Fitting an antibody to a mixed surface on an archaeal VWFA domain

This site on an archaeal VWFA domain-containing protein mixes tyrosines and aliphatic side chains with charged and polar groups. A binder has to cover the greasy parts without burying polar atoms that lack partners.

The target sequence: MEGIEKVSIGGKTPLSSALYNLILLARRERLRDRSLRIRAFLITDGKANVPLYGDIKDEIIRLGREIRRSNIELTIYDTRTSEIDPGISYIPLLSEAAGAKVYKV

The starting antibody Fv: VH: EVQLQQPGPVLVKPGASVRMSCKASGYNSTLEVVNWVKQSHGKSLEWIGIIDTIIRLIKYNQKFKGKATLTVDTSSSTAYMELNSLTSEDSAVYYCTRLEQLVTFYFAMAYWGQGTSVTVSS VL: DVVLTQTPLSLPVNIGDQASISCKSTKSLLLANGKNILDWYLQKPGQSPQLLIYLASNRYSGVPDRFSGSGSGTDFTLKISRVEAEDLGVYYCFQSRYPYTFGSGTKLEIK

Here is the predicted structure of the unmutated complex.
């Protein structure tokens, strides 16, 4: 019997840190149950102003690739509500790297 | 508690290479993210580079690109740094450090090895 | 590169004195989330550095409450309310917002 773990990510945590903590959580939970399936639900506007290592594009891609490699099923809920805010969203980069589905909310 | 074990002093000749280890032991002793730091006699600390095995990232201080090479052997919980083309300016104490997550968005160098003293004798 | 300049370079004190160490950064270390990415380390004679303060003002586990950090942006201060013999050594500030750099160091020593 496979276990399922649901993880919600959002709020005040910077995007890179949230993704990094998701990977750490997945590794910890799989020490206890190696067959655990993980579904993660990320609520974000895609802005990433606080990098882990200084290069936000590179680290978002690396985080996404590790999420995919770790078989974490990521779903992204895009919360941008206005097209007049042209700030950079990293949702497309993350979605491509992680193989994540994206839903506009 | 994580402990980082580094070898004792080494004496090497100019032009040679040296590879030093940093072995993690103790409770929860995996080496997932490791920094290396140089301290020349009577001088400040200099960051050499970081290796993060979780997201497969290696970054170097520009000053040490081409000089230092960082690797990790996860099966032995051992990190390595190799320094090439040694000169007297490479004589220093070299520390490995491991990050600890202190809050959800921040990691700091909370665990330090005792340092390896490298002496380059001309 | 971000330069962290510490003053004084040497700080002679008597046991029981207050001590104050400054760290000034060439770039702001304040992030959009209101946190300052600056840490303080102590290196006691013959020992490895040890973490004292993280995010400018938070004491690491086991650090006595006589140590306090303050400041924001480019100007930061470490204070020791009553210096003890075990506090002697070299203090370094450290920033990780940019490629990692350490401050120049401040040696706390007995008069």
């Amino acid at each position: 019997m496979e276990g399922i773990e649901k993880v919600s990510i959002g709020g005040k945590t910077p995007l890179s840190s949230a993704l990094y903590n998701l990977i750490l959580l997945a590794r910890r939970e799989r020490l206890r149950d190696r067959s655990l399936r993980i579904r993660a639900f990320l609520i974000t506007d895609g802005k990433a102003n606080v990098p882990l290592y200084g290069d936000i594009k590179d680290e978002i891609i690396r985080l996404g690739r590790e999420i995919r490699r770790s078989n974490i099923e990521l779903t992204i809920y895009d919360t941008r509500t206005s097209e007049i805010d042209p700030g950079i969203s990293y949702i497309p980069l993350l979605s491509e790297a992680a193989g994540a589905k994206v839903y506009k909310v | 508690e994580v402990q980082l074990q580094q070898p004792g002093p080494v004496l090497v000749k100019p032009g040679a290479s040296v590879r030093m280890s940093c072995k993690a032991s103790g409770y929860n002793s995996t080496l997932e993210v490791v920094n290396w730091v140089k301290q020349s006699h009577g001088k400040s600390l200099e960051w050499i580079g970081i290796i993060d095995t979780i997201i497969r990232l290696i970054k170097y201080n520009q000053k040490f690109k081409g000089k230092a090479t960082l690797t990790v052997d996860t099966s032995s919980s051992t990190a390595y740094m190799e320094l090439n083309s040694l000169t007297s300016e490479d004589s220093a104490v070299y520390y490995c450090t491991r990050l600890e997550q202190l809050v959800t968005f921040y990691f700091a160098m909370a665990y330090w090895g005792q340092g390896t003293s490298v002496t380059v004798s001309s | 590169d971000v330069v962290l300049t510490q003053t004084p370079l040497s700080l002679p004190v008597n046991i029981g004195d207050q001590a104050s160490i400054s760290c000034k950064s060439t770039k702001s270390l304040l992030l959009a989330n209101g946190k300052n990415i600056l840490d303080w380390y102590l290196q006691k004679p013959g020992q490895s550095p040890q973490l004292l303060i993280y995010l400018a003002s938070n004491r690491y586990s086991g650090v006595p409450d006589r140590f306090s950090g303050s400041g924001s942006g480019t100007d930061f201060t470490l204070k020791i309310s009553r210096v003890e013999a075990e506090d002697l050594g070299v203090y370094y500030c450290f920033q990780s917002r940019y490629p990692y750099t350490f401050g120049s160091g401040t040696k706390l020593e007995i008069k």

Numbering runs sequentially along each chain, rather than by an antibody scheme. All structures and effects here are computed, and none is confirmed by experiment. Each candidate is built on and compared with the current lead, initially the starting Fv.

1. Q: Heavy-chain Arg56 forms a salt bridge with target Glu66, and heavy-chain Phe105 rests on target Pro14. What is the expected effect of Arg56→Tyr/Phe105→Leu on binding? A: It is expected to diminish binding greatly. The pose shifts, and although Leu105 also reaches target Ser17 and Ala18, Tyr56 cannot keep the salt bridge. Either mutation could be responsible.

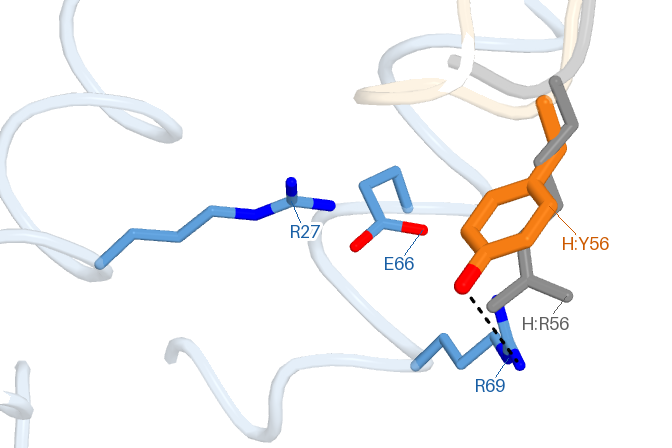
Heavy-chain Arg56→Tyr near target Glu66 and Arg69, with the old side chain gray, the new one orange and target residues blue. Throughout, dashed lines are the polar contacts of just the one model drawn; a bond that most other predictions lack is treated as absent in the text.

2. Q: Heavy-chain Lys59 grazes target Tyr53 and Asp55, while light-chain Leu31 contacts target Val50. Would you expect Lys59→Met/Leu31→Ile to help engagement? A: No, it should hinder engagement severely. Met59 settles against both residues and Ile31 keeps Val50, but heavy-chain Ile54 and Ile55 lose target Ile23 and Tyr53, respectively. Removing a positive charge near an aspartate may also hurt.

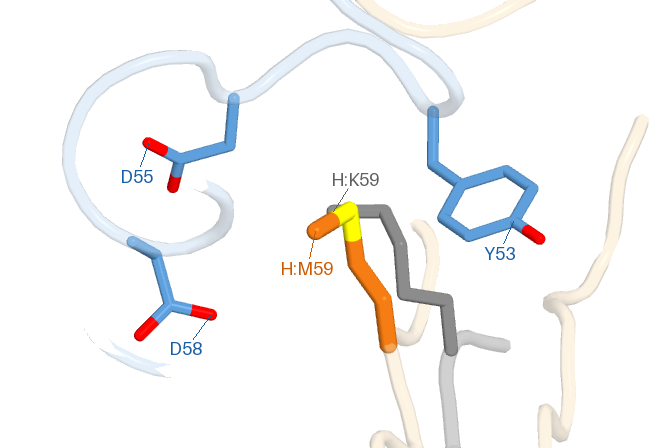
Heavy-chain Lys59→Met near target Tyr53, Asp55 and Asp58.

3. Q: Heavy-chain Ile50 and Leu57 both touch target Tyr53, and Leu57 also meets target Arg62. Does Ile50→Leu/Leu57→Thr weaken the interaction? A: Yes, the predicted interaction weakens. Leu50 retains Tyr53, but the shorter Thr57 scarcely reaches either partner. New contacts elsewhere apparently fail to make up for the lost packing.

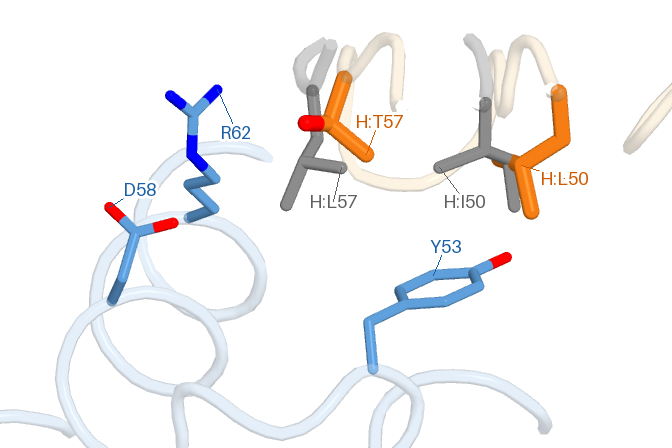
Heavy-chain Ile50→Leu/Leu57→Thr near target Tyr53 and Arg62.

4. Q: Heavy-chain Phe105 touches target Pro14, and heavy-chain Phe107 lies against target Tyr20 and Leu52. How should Phe105→Trp/Phe107→Trp affect binding? A: It is expected to enhance binding, and this becomes the current lead. Both tryptophans keep the old partners, and Trp105 adds target Val50. The broader rings probably cover more nonpolar surface.

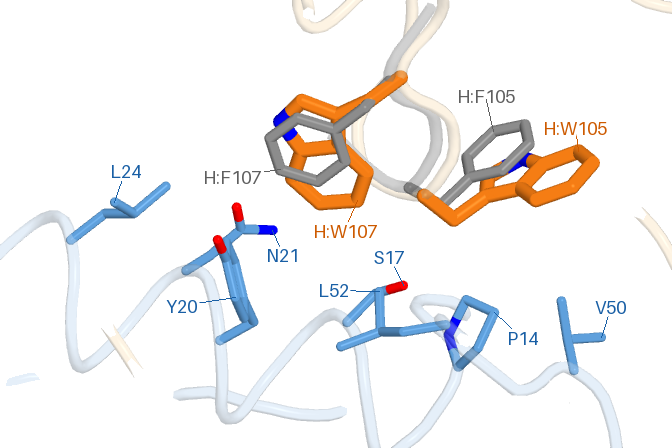
Heavy-chain Phe105→Trp/Phe107→Trp near target Pro14, Tyr20, Val50 and Leu52.

5. Q: Heavy-chain Asp52 hydrogen-bonds to target Tyr20 and Tyr53, while heavy-chain Ile54 fits against target Tyr20, Ile23, Leu24 and Arg27. Would you expect Asp52→Val/Ile54→Leu to help? A: No, it should badly hinder engagement. Leu54 keeps those neighbors, but Val52 cannot hydrogen-bond to the tyrosine hydroxyls, a likely cause. Heavy-chain Ile55 also leaves both tyrosines, and the salt bridge to target Glu66 breaks.

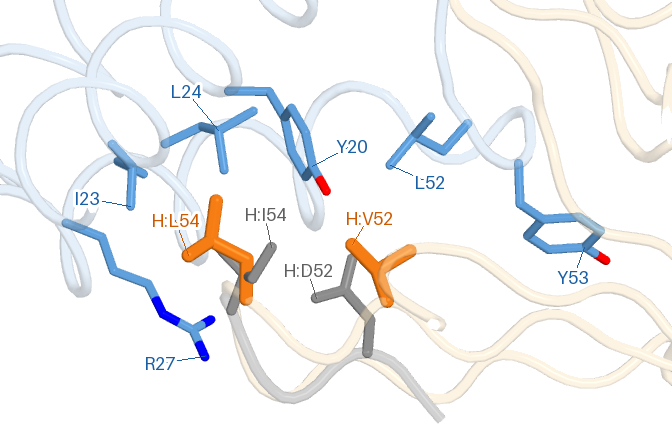
Heavy-chain Asp52→Val/Ile54→Leu near target Tyr20, Ile23, Leu24 and Tyr53.

6. Q: Heavy-chain Trp105 covers target Pro14 and Val50, while light-chain Pro99 has no lasting target contact. Does Trp105→Phe/Pro99→Asp weaken the interaction? A: No, the modelled interaction is essentially unaffected, so the current lead stays. Phe105 gives up Val50, and Asp99 finds no steady partner. This suggests that Trp107 supplied much of the earlier gain, unless Asp99 masks a loss.

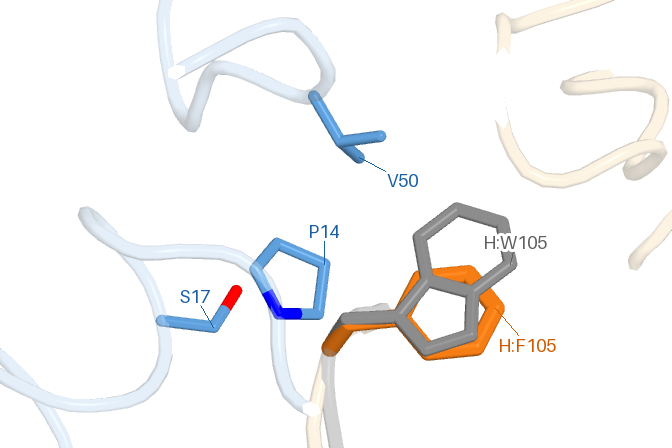
Heavy-chain Trp105→Phe near target Pro14 and Val50.

7. Q: Heavy-chain Asp52 bridges target Tyr20 and Tyr53, and heavy-chain Trp107 contacts target Tyr20 and Leu52. What is the expected effect of Asp52→Ser/Trp107→Tyr? A: Predicted binding falls sharply, and no reliable pose emerges. Serine may be a poor substitute for a carboxylate spanning two hydroxyls, though the smaller ring could contribute.

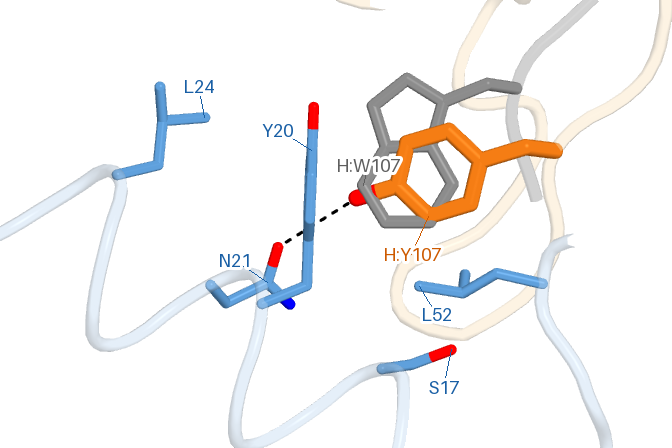
Heavy-chain Trp107→Tyr near target Tyr20, Leu24 and Leu52.

8. Q: Heavy-chain Val33 brushes target Tyr20 and Tyr53, and heavy-chain Ile54 sits against target Tyr20, Ile23, Leu24 and Arg27. Would you expect Val33→Ile/Ile54→Val to help engagement? A: Yes, it should help, and this becomes the current lead. Both positions keep their contacts, while heavy-chain Trp107 trades target Leu52 for Leu24 and heavy-chain Lys59 loses a hydrogen bond to target Tyr53's backbone. The fit may be subtly better, but the contacts offer no clear explanation.

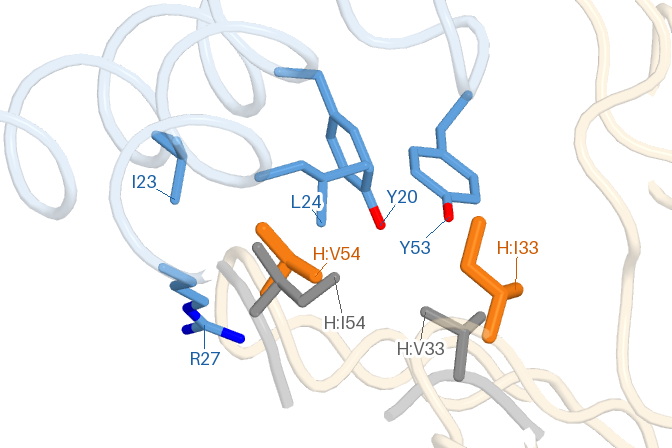
Heavy-chain Val33→Ile/Ile54→Val near target Tyr20, Ile23, Leu24 and Tyr53.

9. Q: Heavy-chain Ile50 now only skims target Tyr53, while heavy-chain Arg56 pairs with target Glu66 close to target Arg69. Does Ile50→Leu/Arg56→Asn weaken the interaction? A: No, it is predicted to be much the same, and the current lead stands. Leu50 meets Tyr53 more fully, and Asn56 preserves a backbone hydrogen bond to target Arg62. Losing the salt bridge may be offset by relieving repulsion from Arg69.

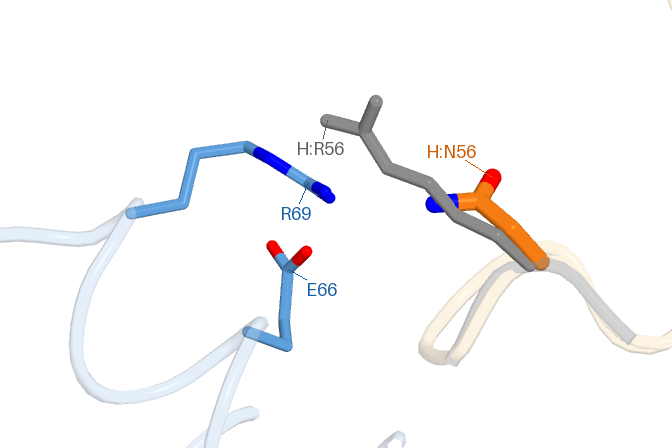
Heavy-chain Arg56→Asn near target Glu66 and Arg69.

10. Q: Heavy-chain Arg56 lies by target Glu66 and Arg69, and heavy-chain Lys59 leans on target Tyr53. How should Arg56→Phe/Lys59→Arg affect binding? A: It is expected to have little effect, so neither mutation is kept. Phe56 retains the backbone bond and touches Arg69. Arg59 forms a salt bridge with target Asp58 but approaches target Arg62, so gains and losses may cancel.

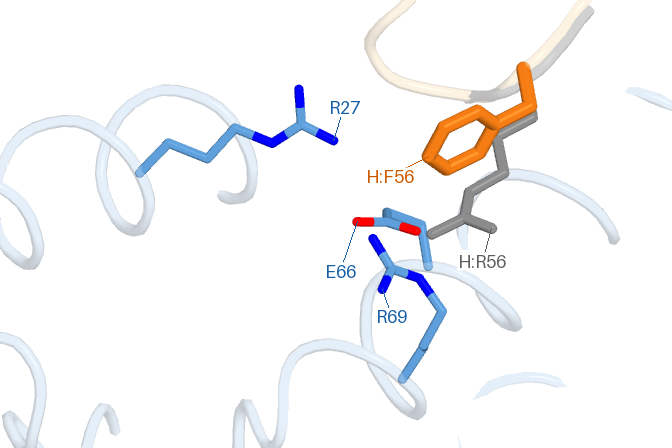
Heavy-chain Arg56→Phe near target Glu66 and Arg69.

11. Q: Heavy-chain Ile50 sits at the edge of target Tyr53, and heavy-chain Gln101 hydrogen-bonds to target Asn21. Would you expect Ile50→Asp/Gln101→Ser to help? A: No, it should hinder engagement greatly, and the pose becomes uncertain. Serine may not reach Asn21, and Asp50 may bury a charge near heavy-chain Asp52.

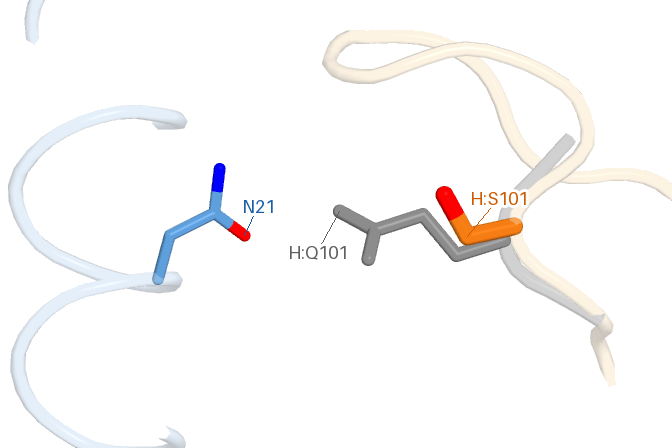
Heavy-chain Gln101→Ser near target Asn21, with the variant laid onto the earlier design's pose.

12. Q: Heavy-chain Asp52 links target Tyr20 and Tyr53, while heavy-chain Leu57 touches target Tyr53 and Arg62. Does Asp52→Thr/Leu57→Phe weaken the interaction? A: Yes, it is predicted to be far weaker, with no dependable placement. The missing carboxylate is again a suspect, although Phe57 might also crowd its neighbors.

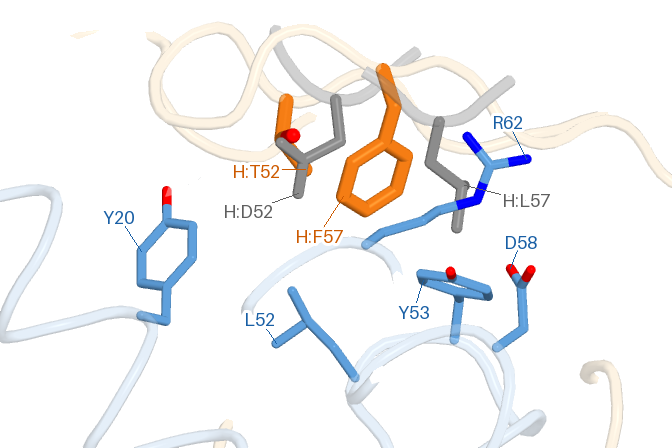
Heavy-chain Asp52→Thr/Leu57→Phe near target Tyr20, Tyr53 and Arg62.

13. Q: Heavy-chain Val54 occupies the patch around target Ile23 and Leu24, and heavy-chain Lys59 contacts target Tyr53. What is the expected effect of Val54→Gln/Lys59→Leu? A: Expected binding drops steeply, and the antibody has no convincing pose. Glutamine brings a polar amide to a largely greasy patch, and position 59 again loses its charge. Either could matter.

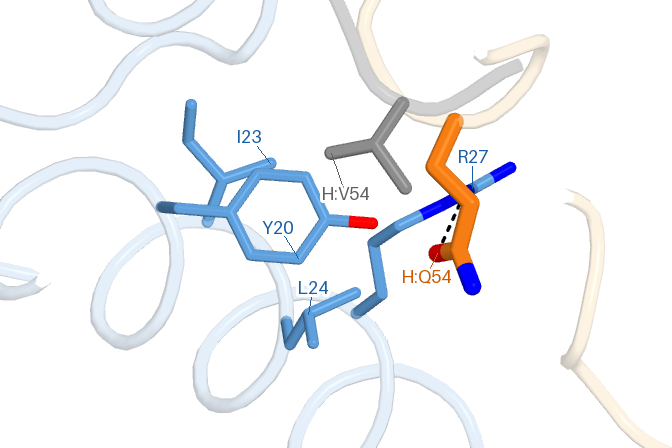
Heavy-chain Val54→Gln near target Tyr20, Ile23, Leu24 and Arg27.

14. Q: Heavy-chain Ile50 lightly touches target Tyr53, and heavy-chain Asp52 hydrogen-bonds to that residue and target Tyr20. Would you expect Ile50→Leu/Asp52→Ser to help? A: No, it should hinder engagement severely, leaving the pose unresolved. Because Leu50 is tolerated in candidate 9, the loss of Asp52 is the likelier cause.

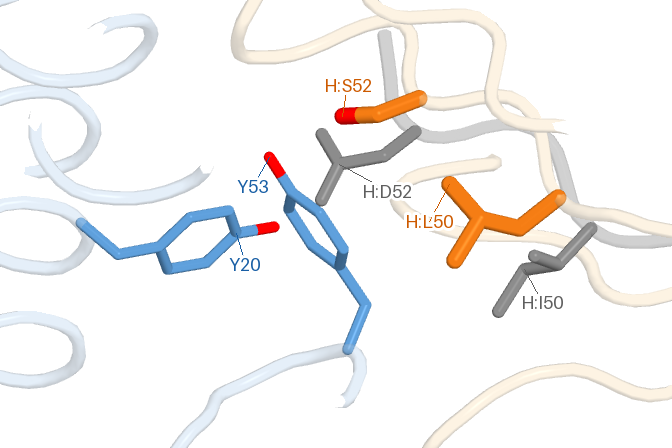
Heavy-chain Ile50→Leu/Asp52→Ser near target Tyr20 and Tyr53.

15. Q: Heavy-chain Val54 nestles by target Ile23 and Leu24, and heavy-chain Leu57 meets target Tyr53 and Arg62. Does Val54→Thr/Leu57→Arg weaken the interaction? A: Yes, the computed interaction is much weaker, and no trustworthy pose appears. Threonine resembles valine in shape but may bury a hydroxyl, while Arg57 could repel Arg62.

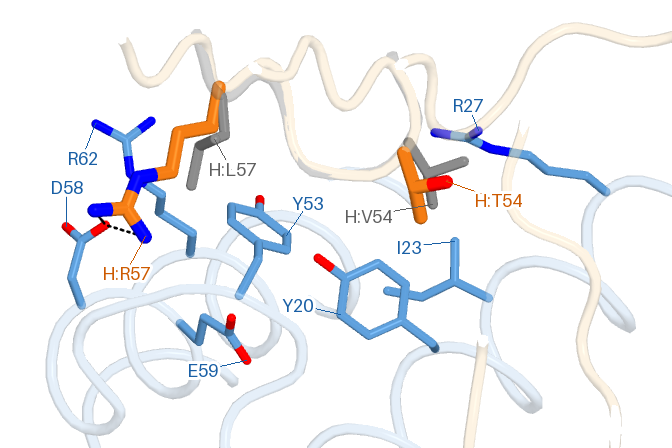
Heavy-chain Val54→Thr/Leu57→Arg near target Tyr20, Ile23, Tyr53 and Arg62.

16. Q: Heavy-chain Trp105 covers target Pro14 and Val50, and light-chain Asn33 also touches Val50. How should Trp105→Ile/Asn33→Met affect binding? A: It is expected to diminish binding greatly. Both replacements keep those partners, but heavy-chain Thr104 loses its backbone hydrogen bond to target Asn21, and heavy-chain Arg56 nears the like-charged target Arg27. An aromatic ring at 105 may help position the loop, though Met33 could share the blame.

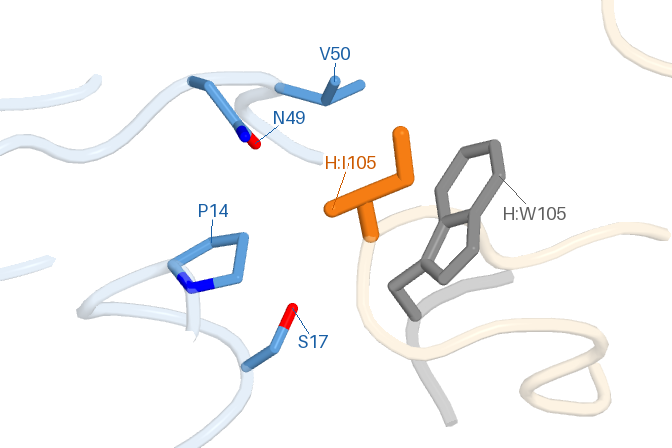
Heavy-chain Trp105→Ile near target Pro14 and Val50.

The best design is candidate 8, carrying heavy-chain Val33→Ile/Ile54→Val/Phe105→Trp/Phe107→Trp. It has a confidently modelled interface and far better predicted binding than the starting Fv.

Its sequence: VH: EVQLQQPGPVLVKPGASVRMSCKASGYNSTLEIVNWVKQSHGKSLEWIGIIDTVIRLIKYNQKFKGKATLTVDTSSSTAYMELNSLTSEDSAVYYCTRLEQLVTWYWAMAYWGQGTSVTVSS VL: DVVLTQTPLSLPVNIGDQASISCKSTKSLLLANGKNILDWYLQKPGQSPQLLIYLASNRYSGVPDRFSGSGSGTDFTLKISRVEAEDLGVYYCFQSRYPYTFGSGTKLEIK

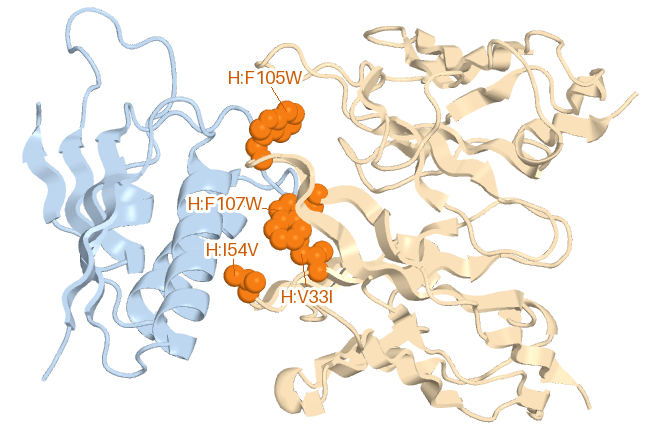
The final complex, with the target pale blue, the binder pale orange and side chains that differ from the start as orange spheres.

So what does this target want? The predictions most consistently favor heavy-chain Asp52 between target Tyr20 and Tyr53, flanked by aliphatic side chains: valine or isoleucine at heavy-chain 54, isoleucine at 55 and leucine at 57. They also favor aromatic rings in the third heavy-chain loop, with Trp107 against target Tyr20 and Leu24 and tryptophan or phenylalanine at 105 over target Pro14. Heavy-chain Gln101 and Thr104 supply hydrogen bonds to target Asn21. Heavy-chain 59 seems to prefer a positive charge, while the salt bridge from heavy-chain 56 appears negotiable.

Because the mutations come in pairs, these preferences remain inferences. On the heavy chain, the predictions argue against replacing Asp52, adding polar groups at 54 or 57, charging position 50 while shortening Gln101, and putting an aliphatic side chain at 59 or 105.